# Mutating a minibinder against an Alkalibacterium DUF3848 protein

The target is a DUF3848 domain-containing protein from Alkalibacterium, possibly a single domain of it.

Target sequence: MIKRLKDKLNSEYTSFKVEMMAKSKEDIFDSSYKISAYEEIKHLLMNELPFTGLDNKKTIDTLLKTENLIKLVYLEFLNNEAPFPSMEDIYPFIDKLADPSMNSKQQ

Starting binder: SSERKREVARELGRILREEEKKSASSAAAVGYLIAQVMRGRVSTPEEAAALIDQHRPRFSPEVRSDLYEIVRKL

Folding the sequences together gives this model.
Amino acid sequence: MIKRLKDKLNSEYTSFKVEMMAKSKEDIFDSSYKISAYEEIKHLLMNELPFTGLDNKKTIDTLLKTENLIKLVYLEFLNNEAPFPSMEDIYPFIDKLADPSMNSKQQ
Amino acid sequence: SSERKREVARELGRILREEEKKSASSAAAVGYLIAQVMRGRVSTPEEAAALIDQHRPRFSPEVRSDLYEIVRKL
């Protein structure tokens, strides 16, 4: 389960990097924060999620089924105006994705 | 250490959020500094200060001073 999630995350990040490499050098410079944030979100989901208790089968199945997972987490992270991704910043969103009943409860 | 660089990145990220509201050029350079720290291309206060100096025209004196203080924690 967790190995499949790691493979998915690596594939998503590779696709993102291909997209970034199509930009001019100045545009890549201007995207430096986004690139770093994506890489950190990948790291958090691959390496820190198991230590949170969110690595259960239901959560991992949901994450595997979520298209563009890194992008989705990044966009949610941006809405919070957090300074740089941490597990604390993304945990509530991952928890919410895994529990559909949370969608009927206002955040 | 890995924990220390992430803490510095978070502090730099707060500056980035403020600069996004004031100067795209300044924000981009702060973002680049964060990226270089997280990649390990910049790992000491001295290396970080040199990078800040390389981009000196992008920063106000106040922002530059804050950046120096934050990167001393590397």

All structures and outcomes here were predicted rather than measured, and real binding may differ.

## Trial 1: R10H

R10, on the binder's first helix, packed against target P83. Replacing it with histidine was strongly disfavored by the calculation. No reliable pose emerged, perhaps because histidine lacks arginine's reach toward this target loop.

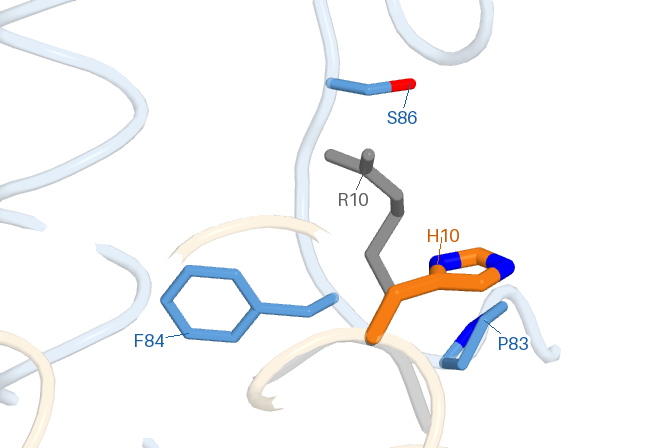
R10H laid onto the earlier pose near target P83, F84 and S86, with the old side chain gray, the new one orange and target residues blue. Here and below, any dashes link polar atoms that lie close in one sampled model; some don't hold up in repeat predictions, and the text doesn't count them.

## Trial 2: R6E/A9F/A28L

Binder R6 packed on target E40 and H43, forming a salt bridge with the first and a hydrogen bond with the second. A9 lay against target F84, and A28 against target F29. The calculation heavily disfavored the trio, leaving the pose uncertain. Glutamate could repel E40, and either enlarged alanine site could clash.

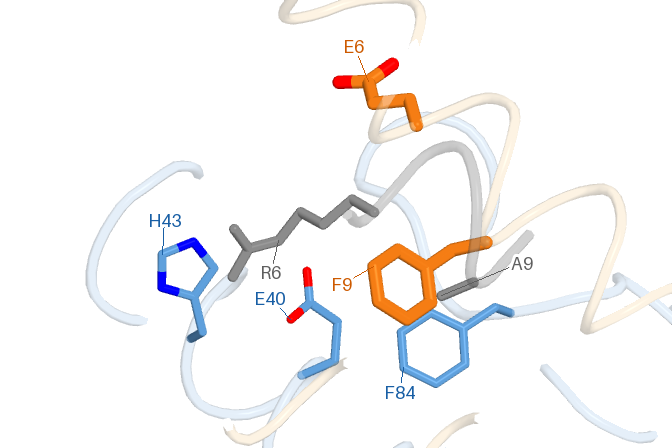
R6E and A9F laid onto the earlier pose near target E40, H43 and F84.

## Trial 3: M38R

M38, on the binder's second helix, rested on target F84. Arginine here was strongly disfavored. The complex could not be placed confidently, suggesting that this aromatic contact suits a nonpolar partner better than a charged one.

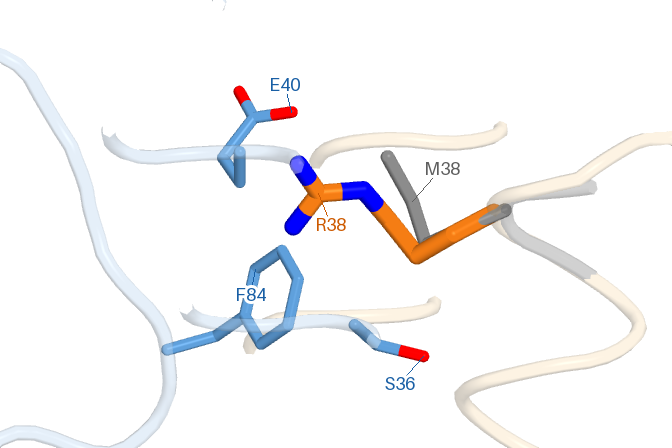
M38R laid onto the earlier pose beside target S36, E40 and F84.

## Trial 4: A28N

This time binder A28, which packed on target F29, changed alone. The calculation disfavored asparagine by a wide margin and found no dependable pose. A larger, polar group probably fitted poorly against the ring.

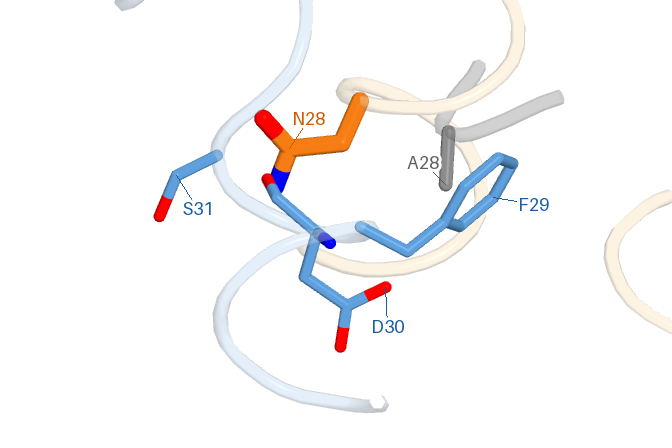
A28N with target F29, D30 and S31.

## Trial 5: R14K/A24P

Binder R14 packed on target P83, while A24 had no steady target contact. The pair was favored by the calculation and became the running best. K14 still lay on P83 and P24 gained no steady partner, so these contacts did not explain the gain. Proline may have steadied the start of the second helix.

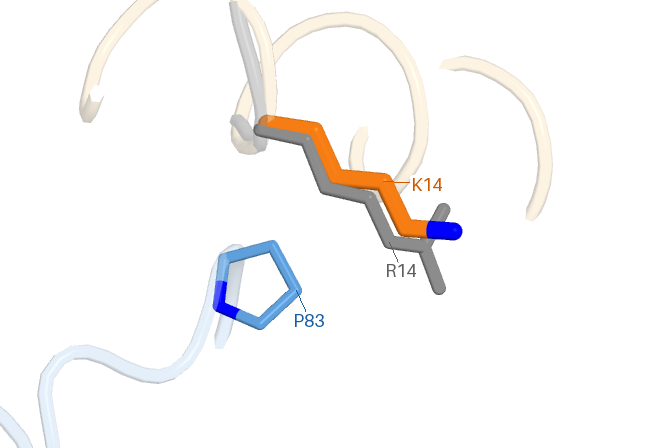
R14K beside target P83.

## Trial 6: A29M/G31A/R39E

Binder A29 grazed target F29, and G31 grazed target S32 and Y33. Binder R39 hydrogen-bonded to target Y13 and formed a salt bridge with target E39, though it sat near the like-charged K17. The combination was sharply disfavored, with no trustworthy pose. Reversing the charge opposite E39 was one plausible cause, and crowding at the two small residues another.

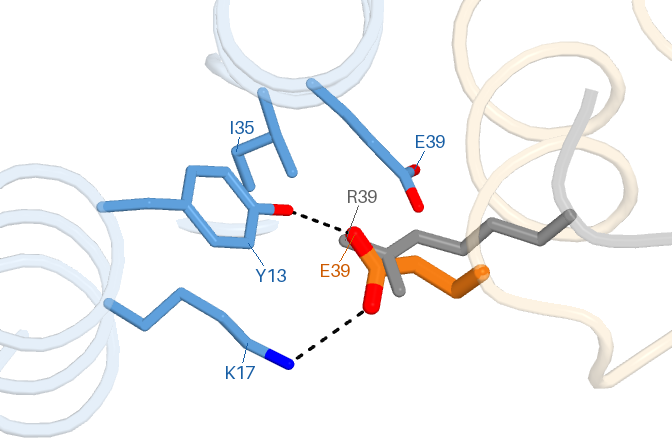
R39E among target Y13, K17, I35 and E39.

## Trial 7: R17A/R58D

Binder R17 packed on target Y33 and hydrogen-bonded to both it and the A82 backbone. R58, on the third helix, lay against target F29. The calculation came down heavily against this pair, and the pose became uncertain. Both mutations shortened long side chains, probably stripping contacts from two patches at once.

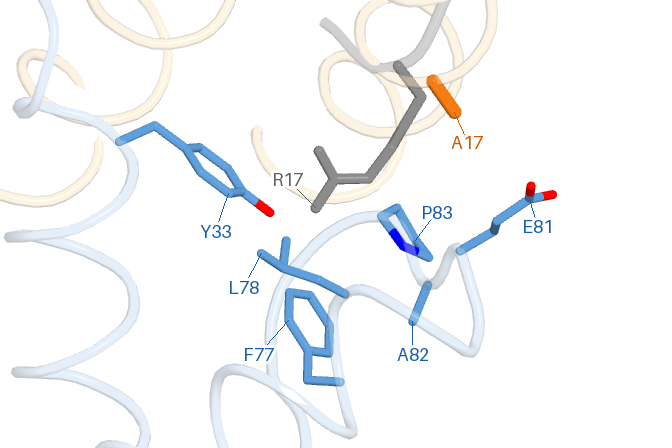
R17A with target Y33, F77, L78, E81, A82 and P83.

## Trial 8: R10I/Y32F

In the running best, binder R10 packed on target P83, hydrogen-bonded to S86 and the F84 backbone, and formed a salt bridge with D89. Binder Y32 packed on target F29 and S32. The double mutation was disfavored. F32 kept both contacts, whereas I10 kept only P83. Losing arginine's polar network was the likelier cause, although the missing tyrosine hydroxyl could also have mattered.

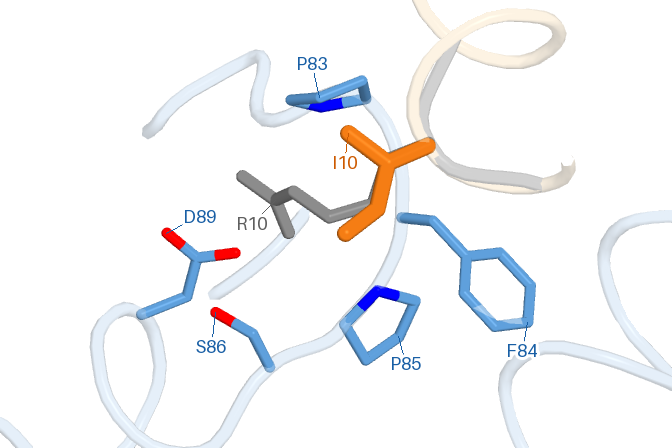
R10I along target P83, F84, P85, S86 and D89.

## Trial 9: A35H

Binder A35 sat against target S32, on the second helix's contact face. Histidine was strongly disfavored by the calculation. No convincing pose remained, so the ring was perhaps hard to accommodate in this particular sequence.

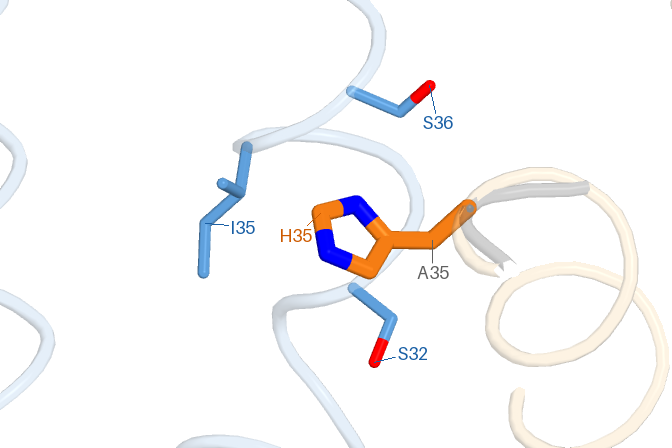
A35H laid onto the earlier pose near target S32, I35 and S36.

## Trial 10: Y32L/R58I

Binder Y32 and R58 both packed on target F29, with Y32 also reaching target S32. The calculation strongly disfavored changing them together and gave no secure pose. Branched aliphatic residues may have covered F29 less well than a flat ring and a long arginine.

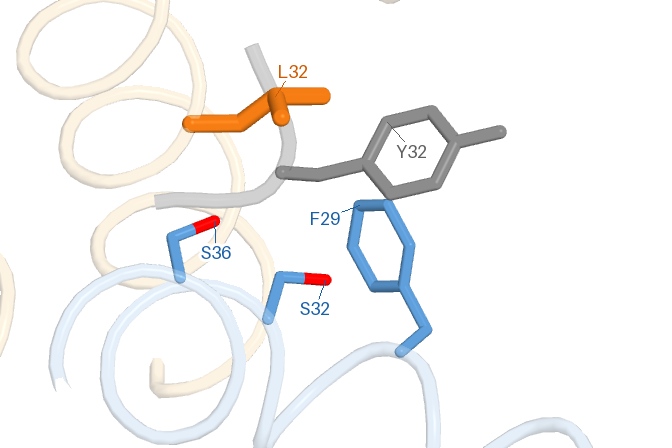
Y32L beside target F29, S32 and S36.

## Trial 11: Q54E

Q54, on the binder's third helix, made no steady contact with the target. Glutamate was favored, and the mutation joined the running best. E54 had no regular target partner either, so any benefit was presumably indirect, perhaps through charge interactions within the binder.

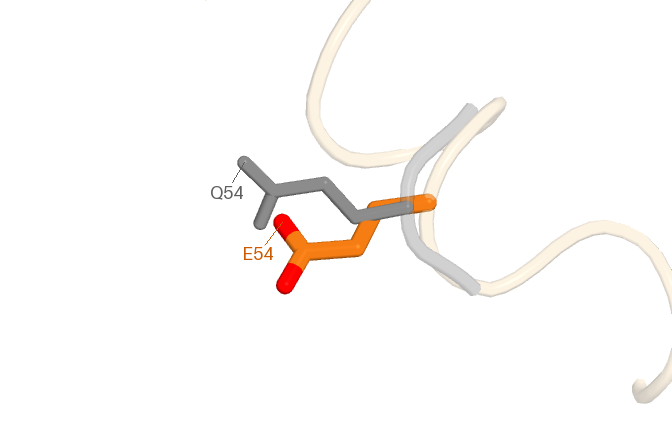
Q54E, with no target residue near enough to draw.

## Trial 12: K14D/K21E/Y32I

Binder K14 packed on target P83, K21 formed a salt bridge with target E81, and Y32 covered target F29 and S32. This set was heavily disfavored and yielded no reliable pose. Two new acids near the loop bearing E81 could have been repelled, and the ring at binder position 32 was lost too.

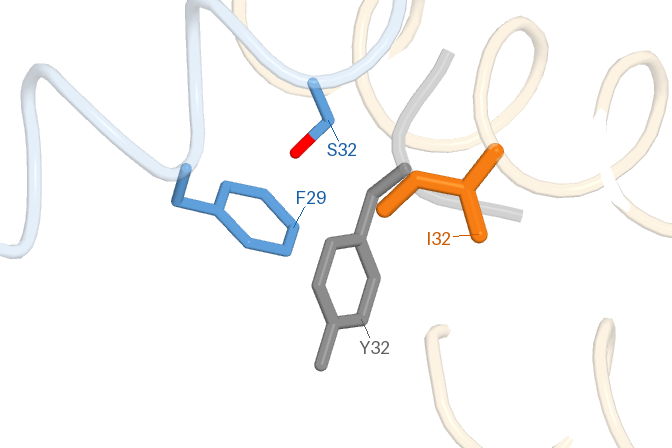
Y32I next to target F29 and S32.

## Trial 13: A29S/A35M/M38F

On the binder's second helix, A29 brushed target F29, A35 met target S32, and M38 lay on target F84. The calculation disfavored the three by a large margin. Without a credible pose the cause was unclear, though a rigid phenylalanine might have fitted F84 less readily than flexible methionine.

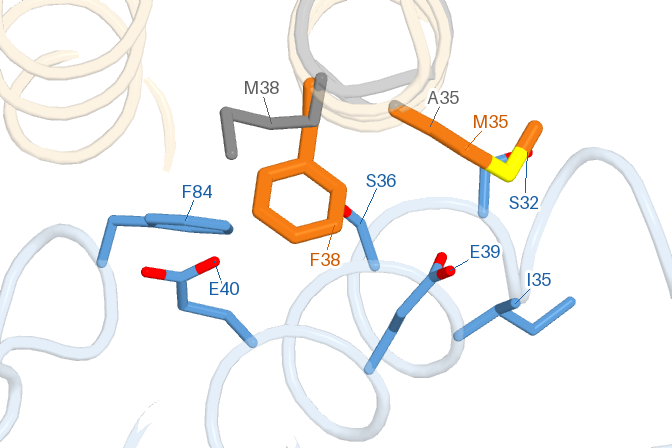
M38F and A35M laid onto the earlier pose near target S32, I35, S36, E39, E40 and F84.

## Trial 14: A35H

Histidine again replaced the binder alanine facing target S32, now with Q54E present. It was strongly disfavored once more, and the pose stayed unresolved. Apparently Q54E did not help accommodate it.

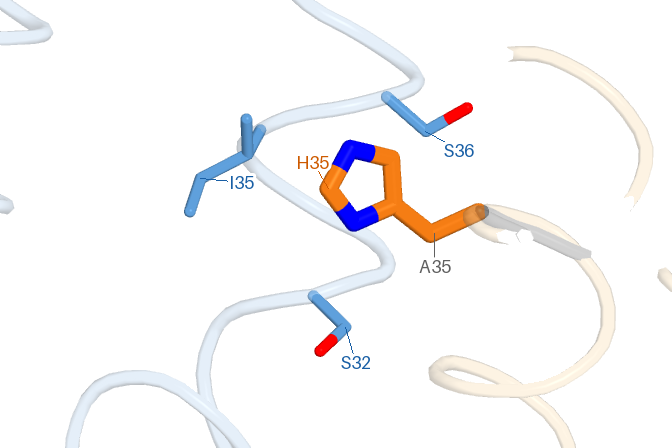
A35H laid onto the earlier pose beside target S32, I35 and S36.

## Trial 15: R41A

R41 sat in a binder loop without steady target contact. The calculation favored alanine, which was carried forward. A41 formed no lasting contact either, leaving no direct explanation at the interface.

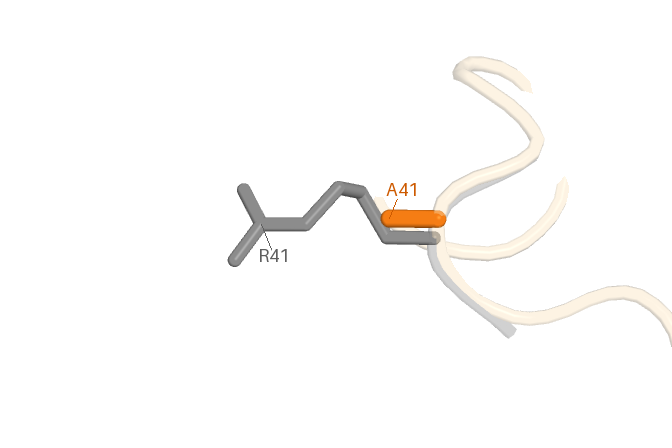
R41A, with no target residue within drawing range.

## Trial 16: K14I/L16F/A35H

Binder K14 packed on target P83, L16 on target Y33, and A35 on target S32. Together the mutations were favored by the calculation, giving a new running best.

I14 and F16 kept their predecessors' partners, plausibly offering good nonpolar surfaces to the proline and tyrosine rings. H35 packed on target I35 and S36 and hydrogen-bonded to target E39, while binder R17 lost its packing and hydrogen bond with Y33. Since A35H alone had twice been disfavored, its fit probably depended on the accompanying mutations or the earlier R41A. No single mutation could be credited.

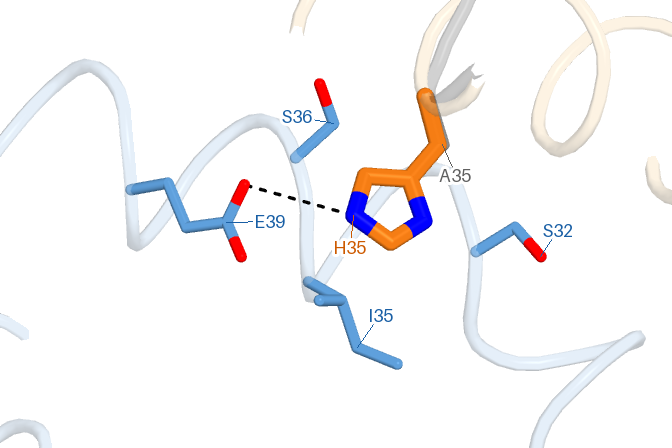
A35H with target S32, I35, S36 and E39.

## Trial 17: A9E/Y32I

Binder A9 lay against target F84, and Y32 against target F29 and S32. This pair was sharply disfavored, with no dependable pose. A carboxylate pressed against F84 would likely be costly, as might losing the tyrosine ring.

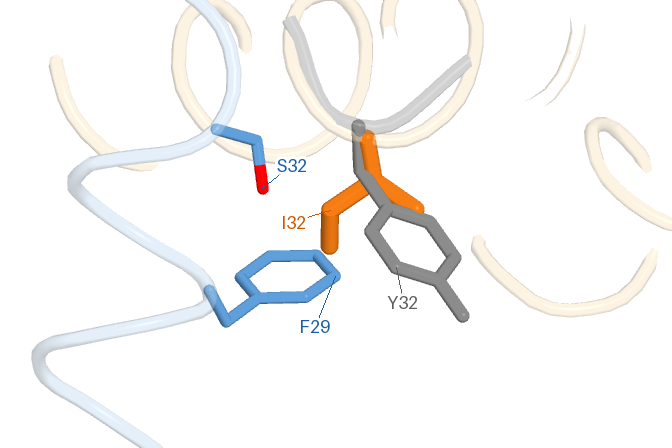
Y32I laid onto the earlier pose near target F29 and S32.

## Trial 18: Y32R

Binder Y32, still packed on target F29 and S32, was mutated alone. The calculation strongly disfavored arginine and could not settle on a pose. Of the replacements tried here, only phenylalanine had preserved one, which suggested a need for an aromatic ring.

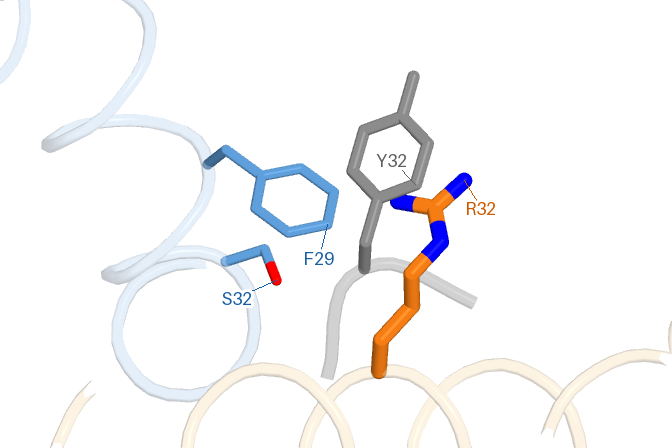
Y32R beside target F29 and S32.

## The final design

The best design came from trial 16 and carried R14I/L16F/A24P/A35H/R41A/Q54E. It was strongly favored over the start, and its predicted interface was confident.

Final binder: SSERKREVARELGIIFREEEKKSPSSAAAVGYLIHQVMRGAVSTPEEAAALIDEHRPRFSPEVRSDLYEIVRKL

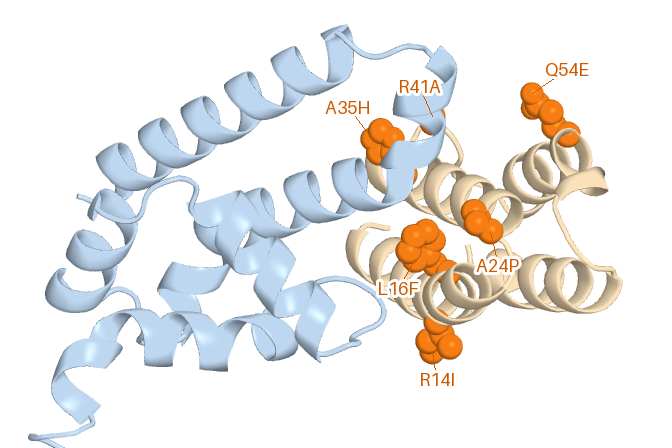
The final complex, with the target pale blue, the binder pale orange and side chains differing from the start as orange spheres.

## What this target wants from a binder

The predictions favored close packing around three target aromatics. F29 was covered by binder A28, Y32, H55 and R58, with a small residue preferred at 28 and an aromatic at 32. F84 met nonpolar binder A9, I34 and M38. Y33 met binder F16 and I34, while I14 covered target P83.

Around this packing, the favored design kept long polar side chains. Binder R6 engaged target E40 and H43, R10 reached S86, D89 and the F84 backbone, and R17 packed on L78 and E81 while hydrogen-bonding to the A82 backbone. Binder H35 added a hydrogen bond to target E39, but was favored only in the later combination.

The predictions argued against shortening R10, enlarging A28, removing the ring at 32 or placing charge against target F84. Acids facing target E39, E40 or E81 also looked risky, although they were tried only alongside other mutations. Binder positions 24, 41 and 54 lacked steady target contact, yet all changed in favored trials, so sites outside the interface also merited exploring.